Researcher: The binder covers a patch of helix, loops and strands on a thioredoxin-dependent peroxiredoxin from Alphaproteobacteria.

The target is: MRLKIGDAITDMIIPDQDGQGVALSSLPGVHGAVIYFYPKDNTPGCTQEAKDFQCLVADFAQIGVNIVGVSRDAATAHVKFRTSQGLTFTLLSDQNGQLCEQFGVLREKTNFGKTAVGIVRSTFVVDTGGVVRKIYDDVRVKGHAEAVLADCRTLFAE

The starting binder, a 66-residue minibinder, is: DEFENEEELYELMQIMDNHIDFIEEYAKNEEELEEFIEEMKKEARKKKISKKAIEAFEKIIKKYLQ

The two are predicted to dock like this:
Amino acid sequence: MRLKIGDAITDMIIPDQDGQGVALSSLPGVHGAVIYFYPKDNTPGCTQEAKDFQCLVADFAQIGVNIVGVSRDAATAHVKFRTSQGLTFTLLSDQNGQLCEQFGVLREKTNFGKTAVGIVRSTFVVDTGGVVRKIYDDVRVKGHAEAVLADCRTLFAE
Amino acid sequence: DEFENEEELYELMQIMDNHIDFIEEYAKNEEELEEFIEEMKKEARKKKISKKAIEAFEKIIKKYLQ
């Protein structure tokens, strides 16, 4: 079952890069949050996506929007990824997949005559009530962070 | 060793994204890992990605996966 625009996310506690439990309800800034899901720390695509969002962190902050990244990597891997790439936004460690399951981003993939389960690159924009305002499914990295910023500016215009 | 253009870089990123879950599940040793790397290179050649970009990408993949 997938979230749709207008759904409210169910709150839960997920450890951040420091191993600290973070409630999903605490993620939004003044107006909302961008919660993006990526397959794996340190792959070229995931690195570029993280750098793209980092480049825009101040612009998102100007419109009251926090950025949060999610993968199934361990919290200790997230610390290393944040340090090596100069990231300042929160990375959540969803090792058991509960957060990914709620958002419907952990899927079975079939390719090369084989089957694997993994995160489909996805982004969700939520408001302060945890209500989904925008969904980006099966994301291609090129231009994505800028498109999300543009959409957030429209969504949260005051 | 630099990528020649932005389009090649994003195509290579997508190729790795398409393989990473399979590499993690199925590549149990160095030989199997090399098989996945060669498959990614074959896909890149089919998409007409330059030899220089493929070589640079292979170095990045090996650093990540080893």

How do they meet?

Modeller: Every structure and outcome here is computed, with no affinity measurement behind it. The binder's first helix lies across the target's Pro44, reaching Arg140 and Lys142 at one end and the Lys109 to Ala116 stretch at the other.

Researcher: The first round is Gln14Ile + His19Pro + Phe22Tyr. Binder Gln14 hydrogen-bonds to target Arg140, His19 touches target Phe112, and Phe22 lies along that Lys109 stretch. What happens to the bound state?

Modeller: It is predicted to be greatly destabilised, so the start remains the working design. No reliable pose emerges. Proline probably disrupts the main binding helix, though the other edits may contribute.

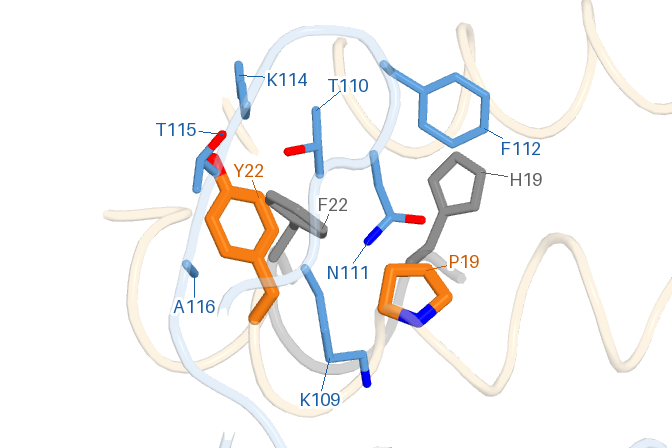
Phe22Tyr and His19Pro beside target Lys109 to Phe112 and Lys114 to Ala116, with old side chains gray, new ones orange and target residues blue. Each close-up shows one of several predicted models, with close polar atoms joined by dashes; some don't hold up in repeat predictions, and the text doesn't count them.

Researcher: Next is Gln14Tyr + Glu32Leu + Glu35Arg + Tyr64Phe. Gln14 meets target Arg140, neither second-helix glutamate has a steady partner, and third-helix Tyr64 rests on target Lys40, Asn42 and Thr43. Does this weaken the interaction?

Modeller: No, the modelled interaction tightens, and all four carry forward. Tyr14 lies against target Arg140 and hydrogen-bonds to Asp138, Arg35 reaches target Phe112, and Phe64 keeps Asn42 and Thr43. Leu32 finds no partner. Binder Glu11 also pairs with target Arg140. Both new contacts between a ring and an arginine could help, but no edit is isolated.

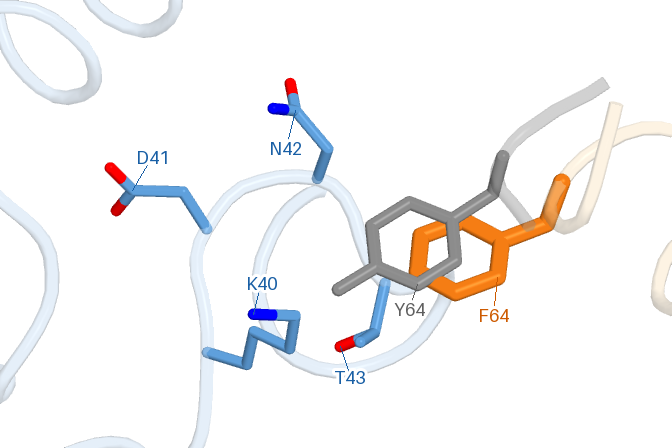
Tyr64Phe beside target Lys40, Asp41, Asn42 and Thr43.

Researcher: In the second helix, Phe36 only grazes target Phe112, while Glu39 rests against it. Any binding penalty from Phe36Val + Glu39Asn?

Modeller: None; the prediction is a large bonus, and both join the working design. Val36 settles against target Phe112, and Asn39 keeps that contact while hydrogen-bonding to target Asn111. Binder Glu6 gains a salt bridge to target Lys142. Smaller side chains may let this target loop sit more snugly.

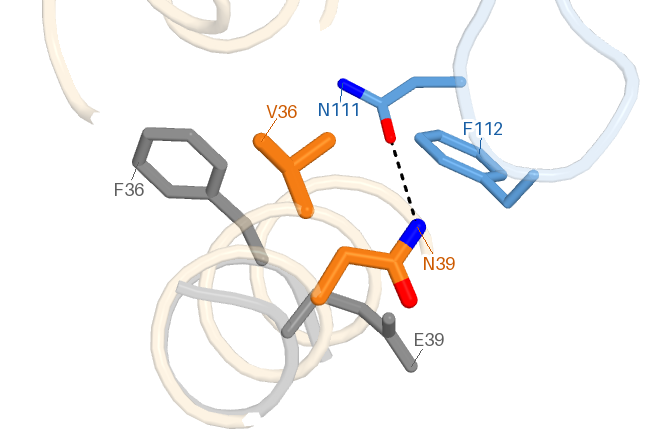
Glu39Asn and Phe36Val beside target Asn111 and Phe112.

Researcher: Binder Met16 rests on target Thr43 and Pro44, and Glu25 brushes target Thr115 and Ala116. Is Met16Phe + Glu25Lys favourable?

Modeller: It is predicted to be neutral, so neither is kept. Phe16 covers the same residues, and Lys25 hydrogen-bonds to the target's Thr115 backbone. Binder Phe57 loses target Pro44, so gains and losses may cancel.

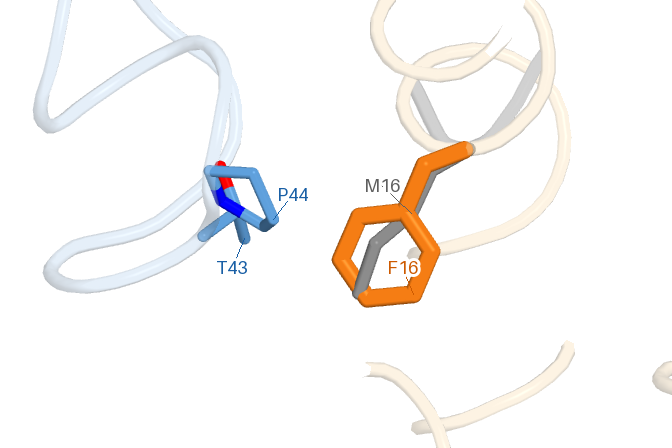
Met16Phe beside target Thr43 and Pro44.

Researcher: Binder Ile20 touches target Lys40 and Thr43, and Glu24 forms a salt bridge with that lysine. How does Ile20Leu + Glu24Ala affect the bound state?

Modeller: The computed complex is destabilised, and the pair is dropped. Leu20 shifts to target Pro39 and Thr43, while Ala24 has no steady contact. Giving up both holds on Lys40 is a likely cost.

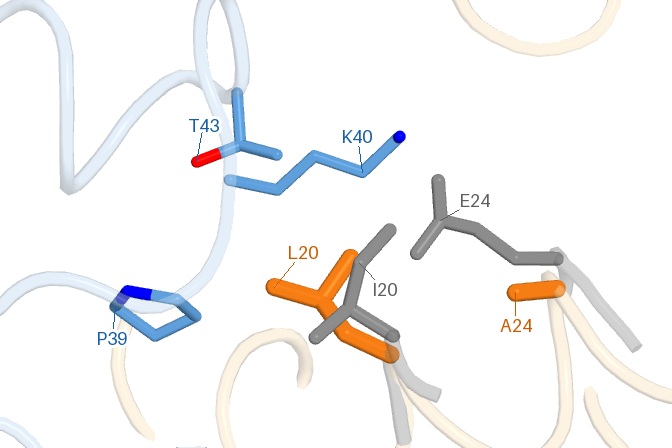
Ile20Leu and Glu24Ala beside target Pro39, Lys40 and Thr43.

Researcher: Binder His19 now hydrogen-bonds to target Asn111, Glu25 skims target Thr115 and Ala116, and Ala53 has no steady target contact. Does His19Asn + Glu25Lys + Ala53Gly weaken the interaction?

Modeller: No, it is essentially unaffected in the prediction, and the working design stands. Asn19 keeps the hydrogen bond, and Lys25 again reaches the Thr115 backbone. Gly53 stays off the target, but glycine can loosen a helix and might offset a gain.

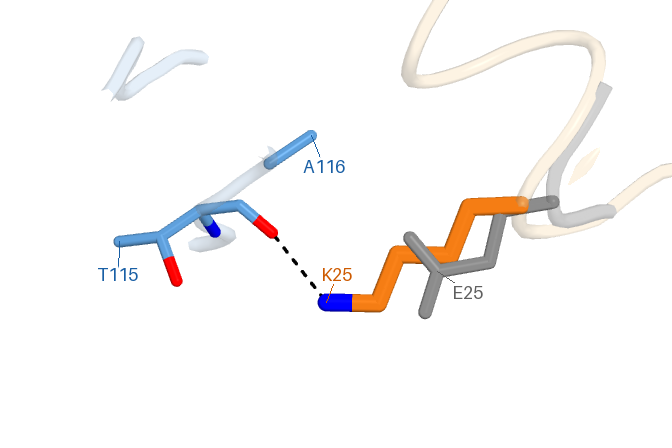
Glu25Lys beside target Thr115 and Ala116.

Researcher: Binder Tyr14 holds target Asp138 and Arg140, and Met16 covers target Thr43 and Pro44. Asp17 contacts target Pro39 and Lys109 and forms a salt bridge with Arg121. Any penalty from Tyr14Thr + Met16Leu + Asp17His?

Modeller: Yes, a heavy predicted penalty, so they are discarded. There is no trustworthy pose to read. Losing both the tyrosine ring and the charge facing Arg121 could explain it.

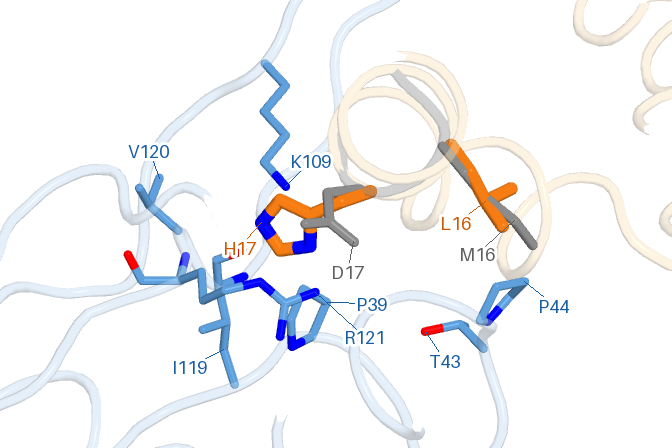
Asp17His and Met16Leu, laid onto the earlier design's pose, near target Pro39, Thr43, Pro44, Lys109 and Arg121.

Researcher: With binder Asp17 paired to target Arg121 and Glu25 at the fringe of target Thr115, is Asp17Trp + Glu25Asp favourable?

Modeller: No, it is predicted to be strongly unfavourable and is rejected. Again the complex cannot be placed with confidence. A bulky, neutral tryptophan probably suits the aspartate's site poorly.

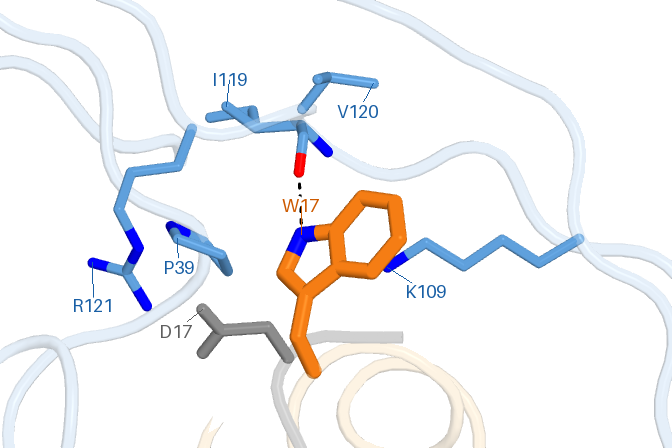
Asp17Trp near target Pro39, Lys109, Ile119, Val120 and Arg121.

Researcher: Binder Glu25 has its light contact with target Thr115, and third-helix Ile60 touches target Pro44. What does Glu25Ala + Ile60Tyr do to the bound state?

Modeller: The modelled state is destabilised, so nothing carries over. Ala25 makes no steady contact. Tyr60 keeps Pro44 and adds a hydrogen bond to the target's Asn42 backbone, but binder Phe57 loses Pro44 and Phe64 loses target Lys40. The larger ring may displace its neighbours.

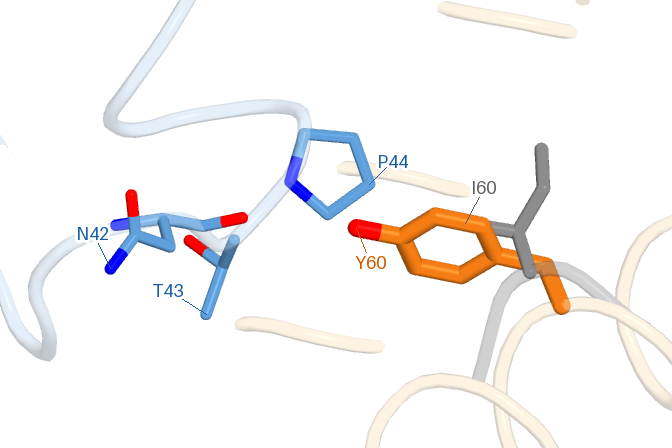
Ile60Tyr beside target Asn42, Thr43 and Pro44.

Researcher: Binder Glu7 now just brushes target Lys142, His19 bonds to target Asn111, and Glu25 skims target Thr115. Does Glu7Asp + His19Asn + Glu25Lys weaken the interaction?

Modeller: No, it is predicted to tighten, and all three enter the working design. Asp7 forms a salt bridge with Lys142, Lys25 bonds to the Thr115 backbone, and Asn19 only grazes Asn111. Binder Asp17 adds a hydrogen bond to target Thr43. The other two edits were neutral alongside Ala53Gly, which points to Asp7, unless that glycine masked their benefit.

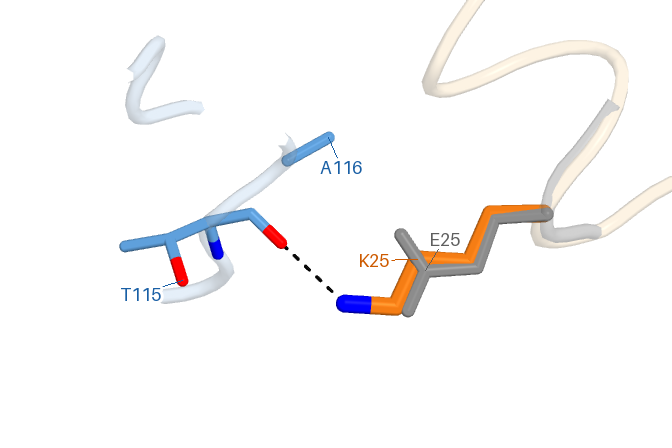
Glu25Lys next to target Thr115 and Ala116.

Researcher: Binder Tyr14 spans target Asp138 and Arg140, and second-helix Lys47 sits near that arginine's like charge. Any penalty from Tyr14Asp + Lys47Arg?

Modeller: Yes, a computed penalty, and both are set aside. Asp14 gains a salt bridge to Arg140 but loses Asp138, while Arg47 leaves the like charges close together. A new ion pair apparently does not make up for the tyrosine.

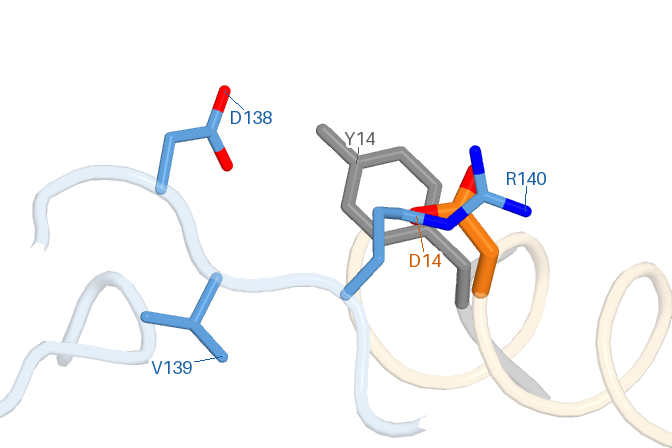
Tyr14Asp beside target Asp138, Val139 and Arg140.

Researcher: Binder Glu6 pairs with target Lys142, and Phe64 rests on target Asn42 and Thr43. Is Glu6Lys + Phe64Asn favourable?

Modeller: No, the prediction is unfavourable, and the working design stays. Lys6 has no steady partner, and Asn64 hardly reaches target Asn42 and Pro44. Either the charge reversal or the lost ring could be responsible.

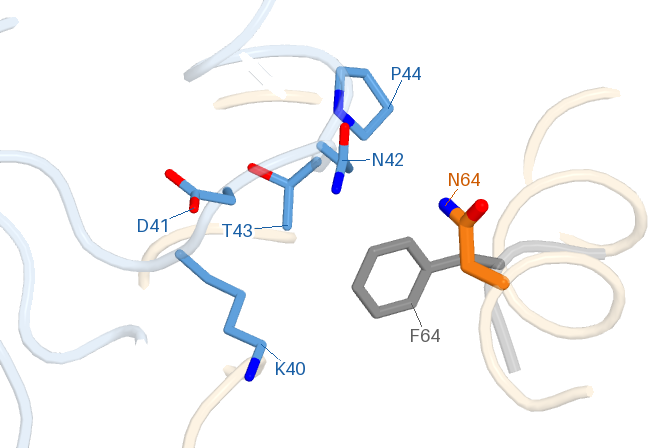
Phe64Asn beside the target stretch from Lys40 to Pro44.

Researcher: Binder Asp17 engages target Pro39, Thr43 and Arg121, while Phe64 covers target Asn42 and Thr43. How does the bound state respond to Asp17Glu + Phe64Met?

Modeller: It is predicted to be greatly destabilised, so neither stays. Glu17 keeps the Arg121 salt bridge but loses Pro39 and Thr43, and Met64 slides to target Thr43 and Pro44. Charge alone may not suffice at 17, though the missing ring could also matter.

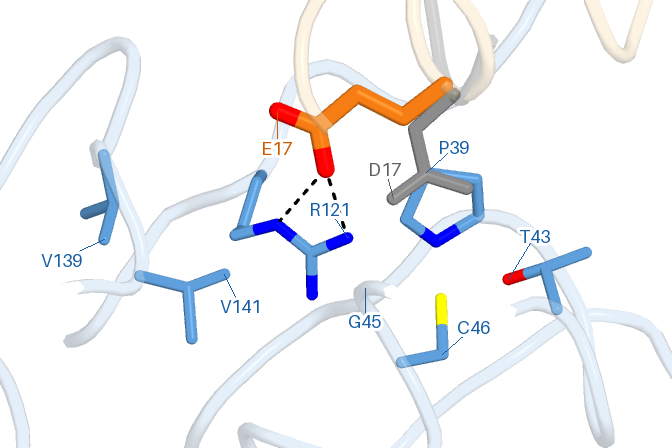
Asp17Glu among target Pro39, Thr43, Gly45, Cys46 and Arg121.

Researcher: Binder Tyr14 bonds to target Asp138 and leans on Arg140, and Glu24 pairs with target Lys40. Does Tyr14His + Glu24Tyr weaken the interaction?

Modeller: Yes, the modelled interaction weakens sharply, and the edits are dropped. His14 hydrogen-bonds to Arg140 but misses Asp138. Tyr24 touches Lys40 without a salt bridge. Both positions keep a contact yet give up a polar link that probably matters.

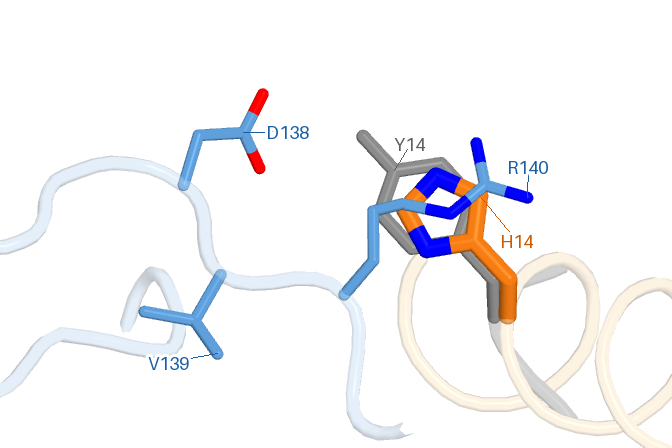
Tyr14His beside target Asp138, Val139 and Arg140.

Researcher: Binder Asp17 holds target Pro39, Thr43 and Arg121, and Asn19 grazes target Asn111. Any penalty from Asp17Ser + Asn19Thr?

Modeller: Yes, a penalty is predicted, so they are not adopted. Ser17 makes only a hydrogen bond to Arg121, and Thr19 remains marginal. Serine's shorter reach and missing charge are the likelier cause.

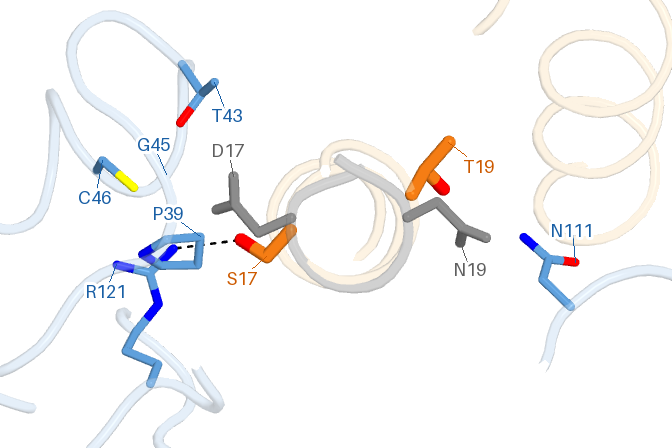
Asp17Ser and Asn19Thr near target Pro39, Thr43, Asn111 and Arg121.

Researcher: Binder Asp17 has those same partners, and binder Asn39 now barely meets target Asn111. Is Asp17Asn + Asn39Gln favourable?

Modeller: No, it is computed to be unfavourable and is left out. Asn17 keeps target Pro39 and hydrogen-bonds to Thr43 and Arg121, while Gln39 rests on Asn111. With shape and partners preserved at 17, the lost charge is the natural suspect.

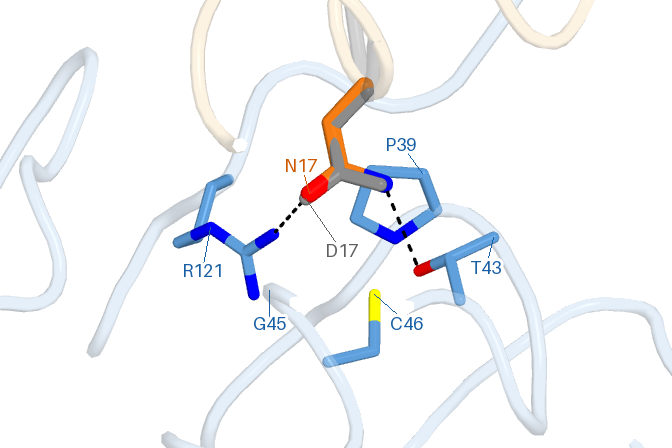
Asp17Asn among target Pro39, Thr43, Gly45, Cys46 and Arg121.

Researcher: Binder Glu11 pairs with target Arg140, and Asp17 with target Arg121 beside Pro39 and Thr43. What is the impact of Glu11Phe + Asp17Glu on the bound state?

Modeller: The prediction is a large destabilisation, so both are rejected. Phe11 scarcely touches Arg140, and binder Tyr14 loses its bond to target Asp138. Glu17 keeps Arg121 and Thr43 but trades Pro39 for target Gly45. Its extra length may shift the helix, and the lost Glu11 salt bridge may add to the cost.

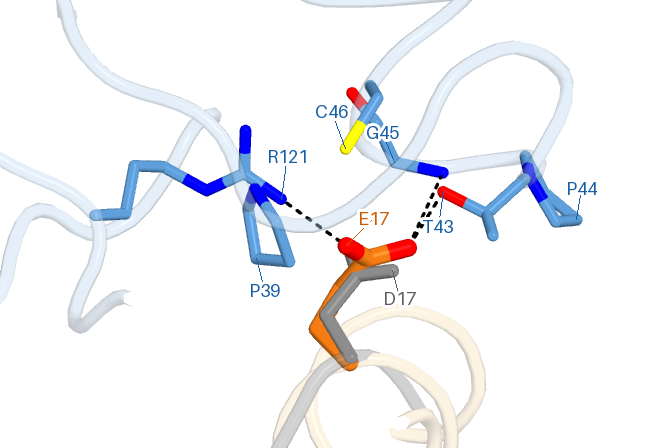
Asp17Glu among target Pro39, Thr43, Pro44, Gly45, Cys46 and Arg121.

Researcher: Which design comes out best overall?

Modeller: The one carrying Glu7Asp + Gln14Tyr + His19Asn + Glu25Lys + Glu32Leu + Glu35Arg + Phe36Val + Glu39Asn + Tyr64Phe. It is predicted to bind far better than the start, with a confidently modelled interface.

Its sequence is: DEFENEDELYELMYIMDNNIDFIEKYAKNEELLERVIENMKKEARKKKISKKAIEAFEKIIKKFLQ

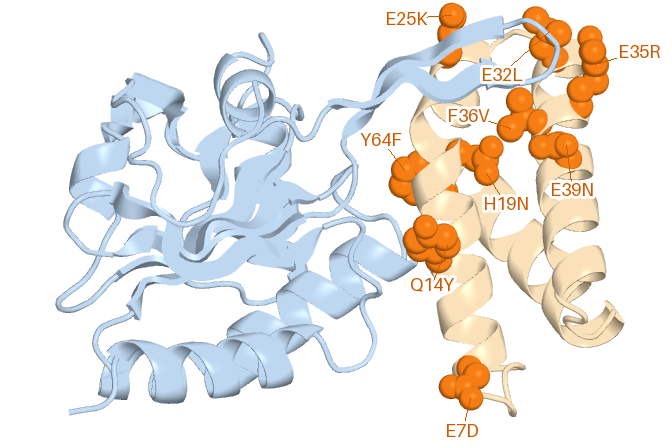
The whole final complex, with the target pale blue, the binder pale orange and side chains that differ from the start as orange spheres.

Researcher: What does this target want from a binder?

Modeller: The predictions favour a helix that sets acids against the target's basic residues: binder Glu6 and Asp7 at Lys142, Glu11 at Arg140, Asp17 at Arg121, Asp21 at Lys109 and Glu24 at Lys40. Position 17 appears to need both aspartate's charge and its length, since every replacement fared worse, though always alongside other edits.

They also favour binder Tyr14 spanning target Asp138 and Arg140, and a compact Val36 with Arg35 at target Phe112. Binder Met13, Met16, Ile20, Phe57 and Phe64 give nonpolar cover to the target's Lys40 to Gly45 stretch, while Tyr10 rests on target Val141 and Phe22 lies along the Lys109 stretch. The predictions argue against proline within the binding helix, extra bulk at 17 or 60, losing the ring at 64, and giving up the acids at 6, 11 or 24.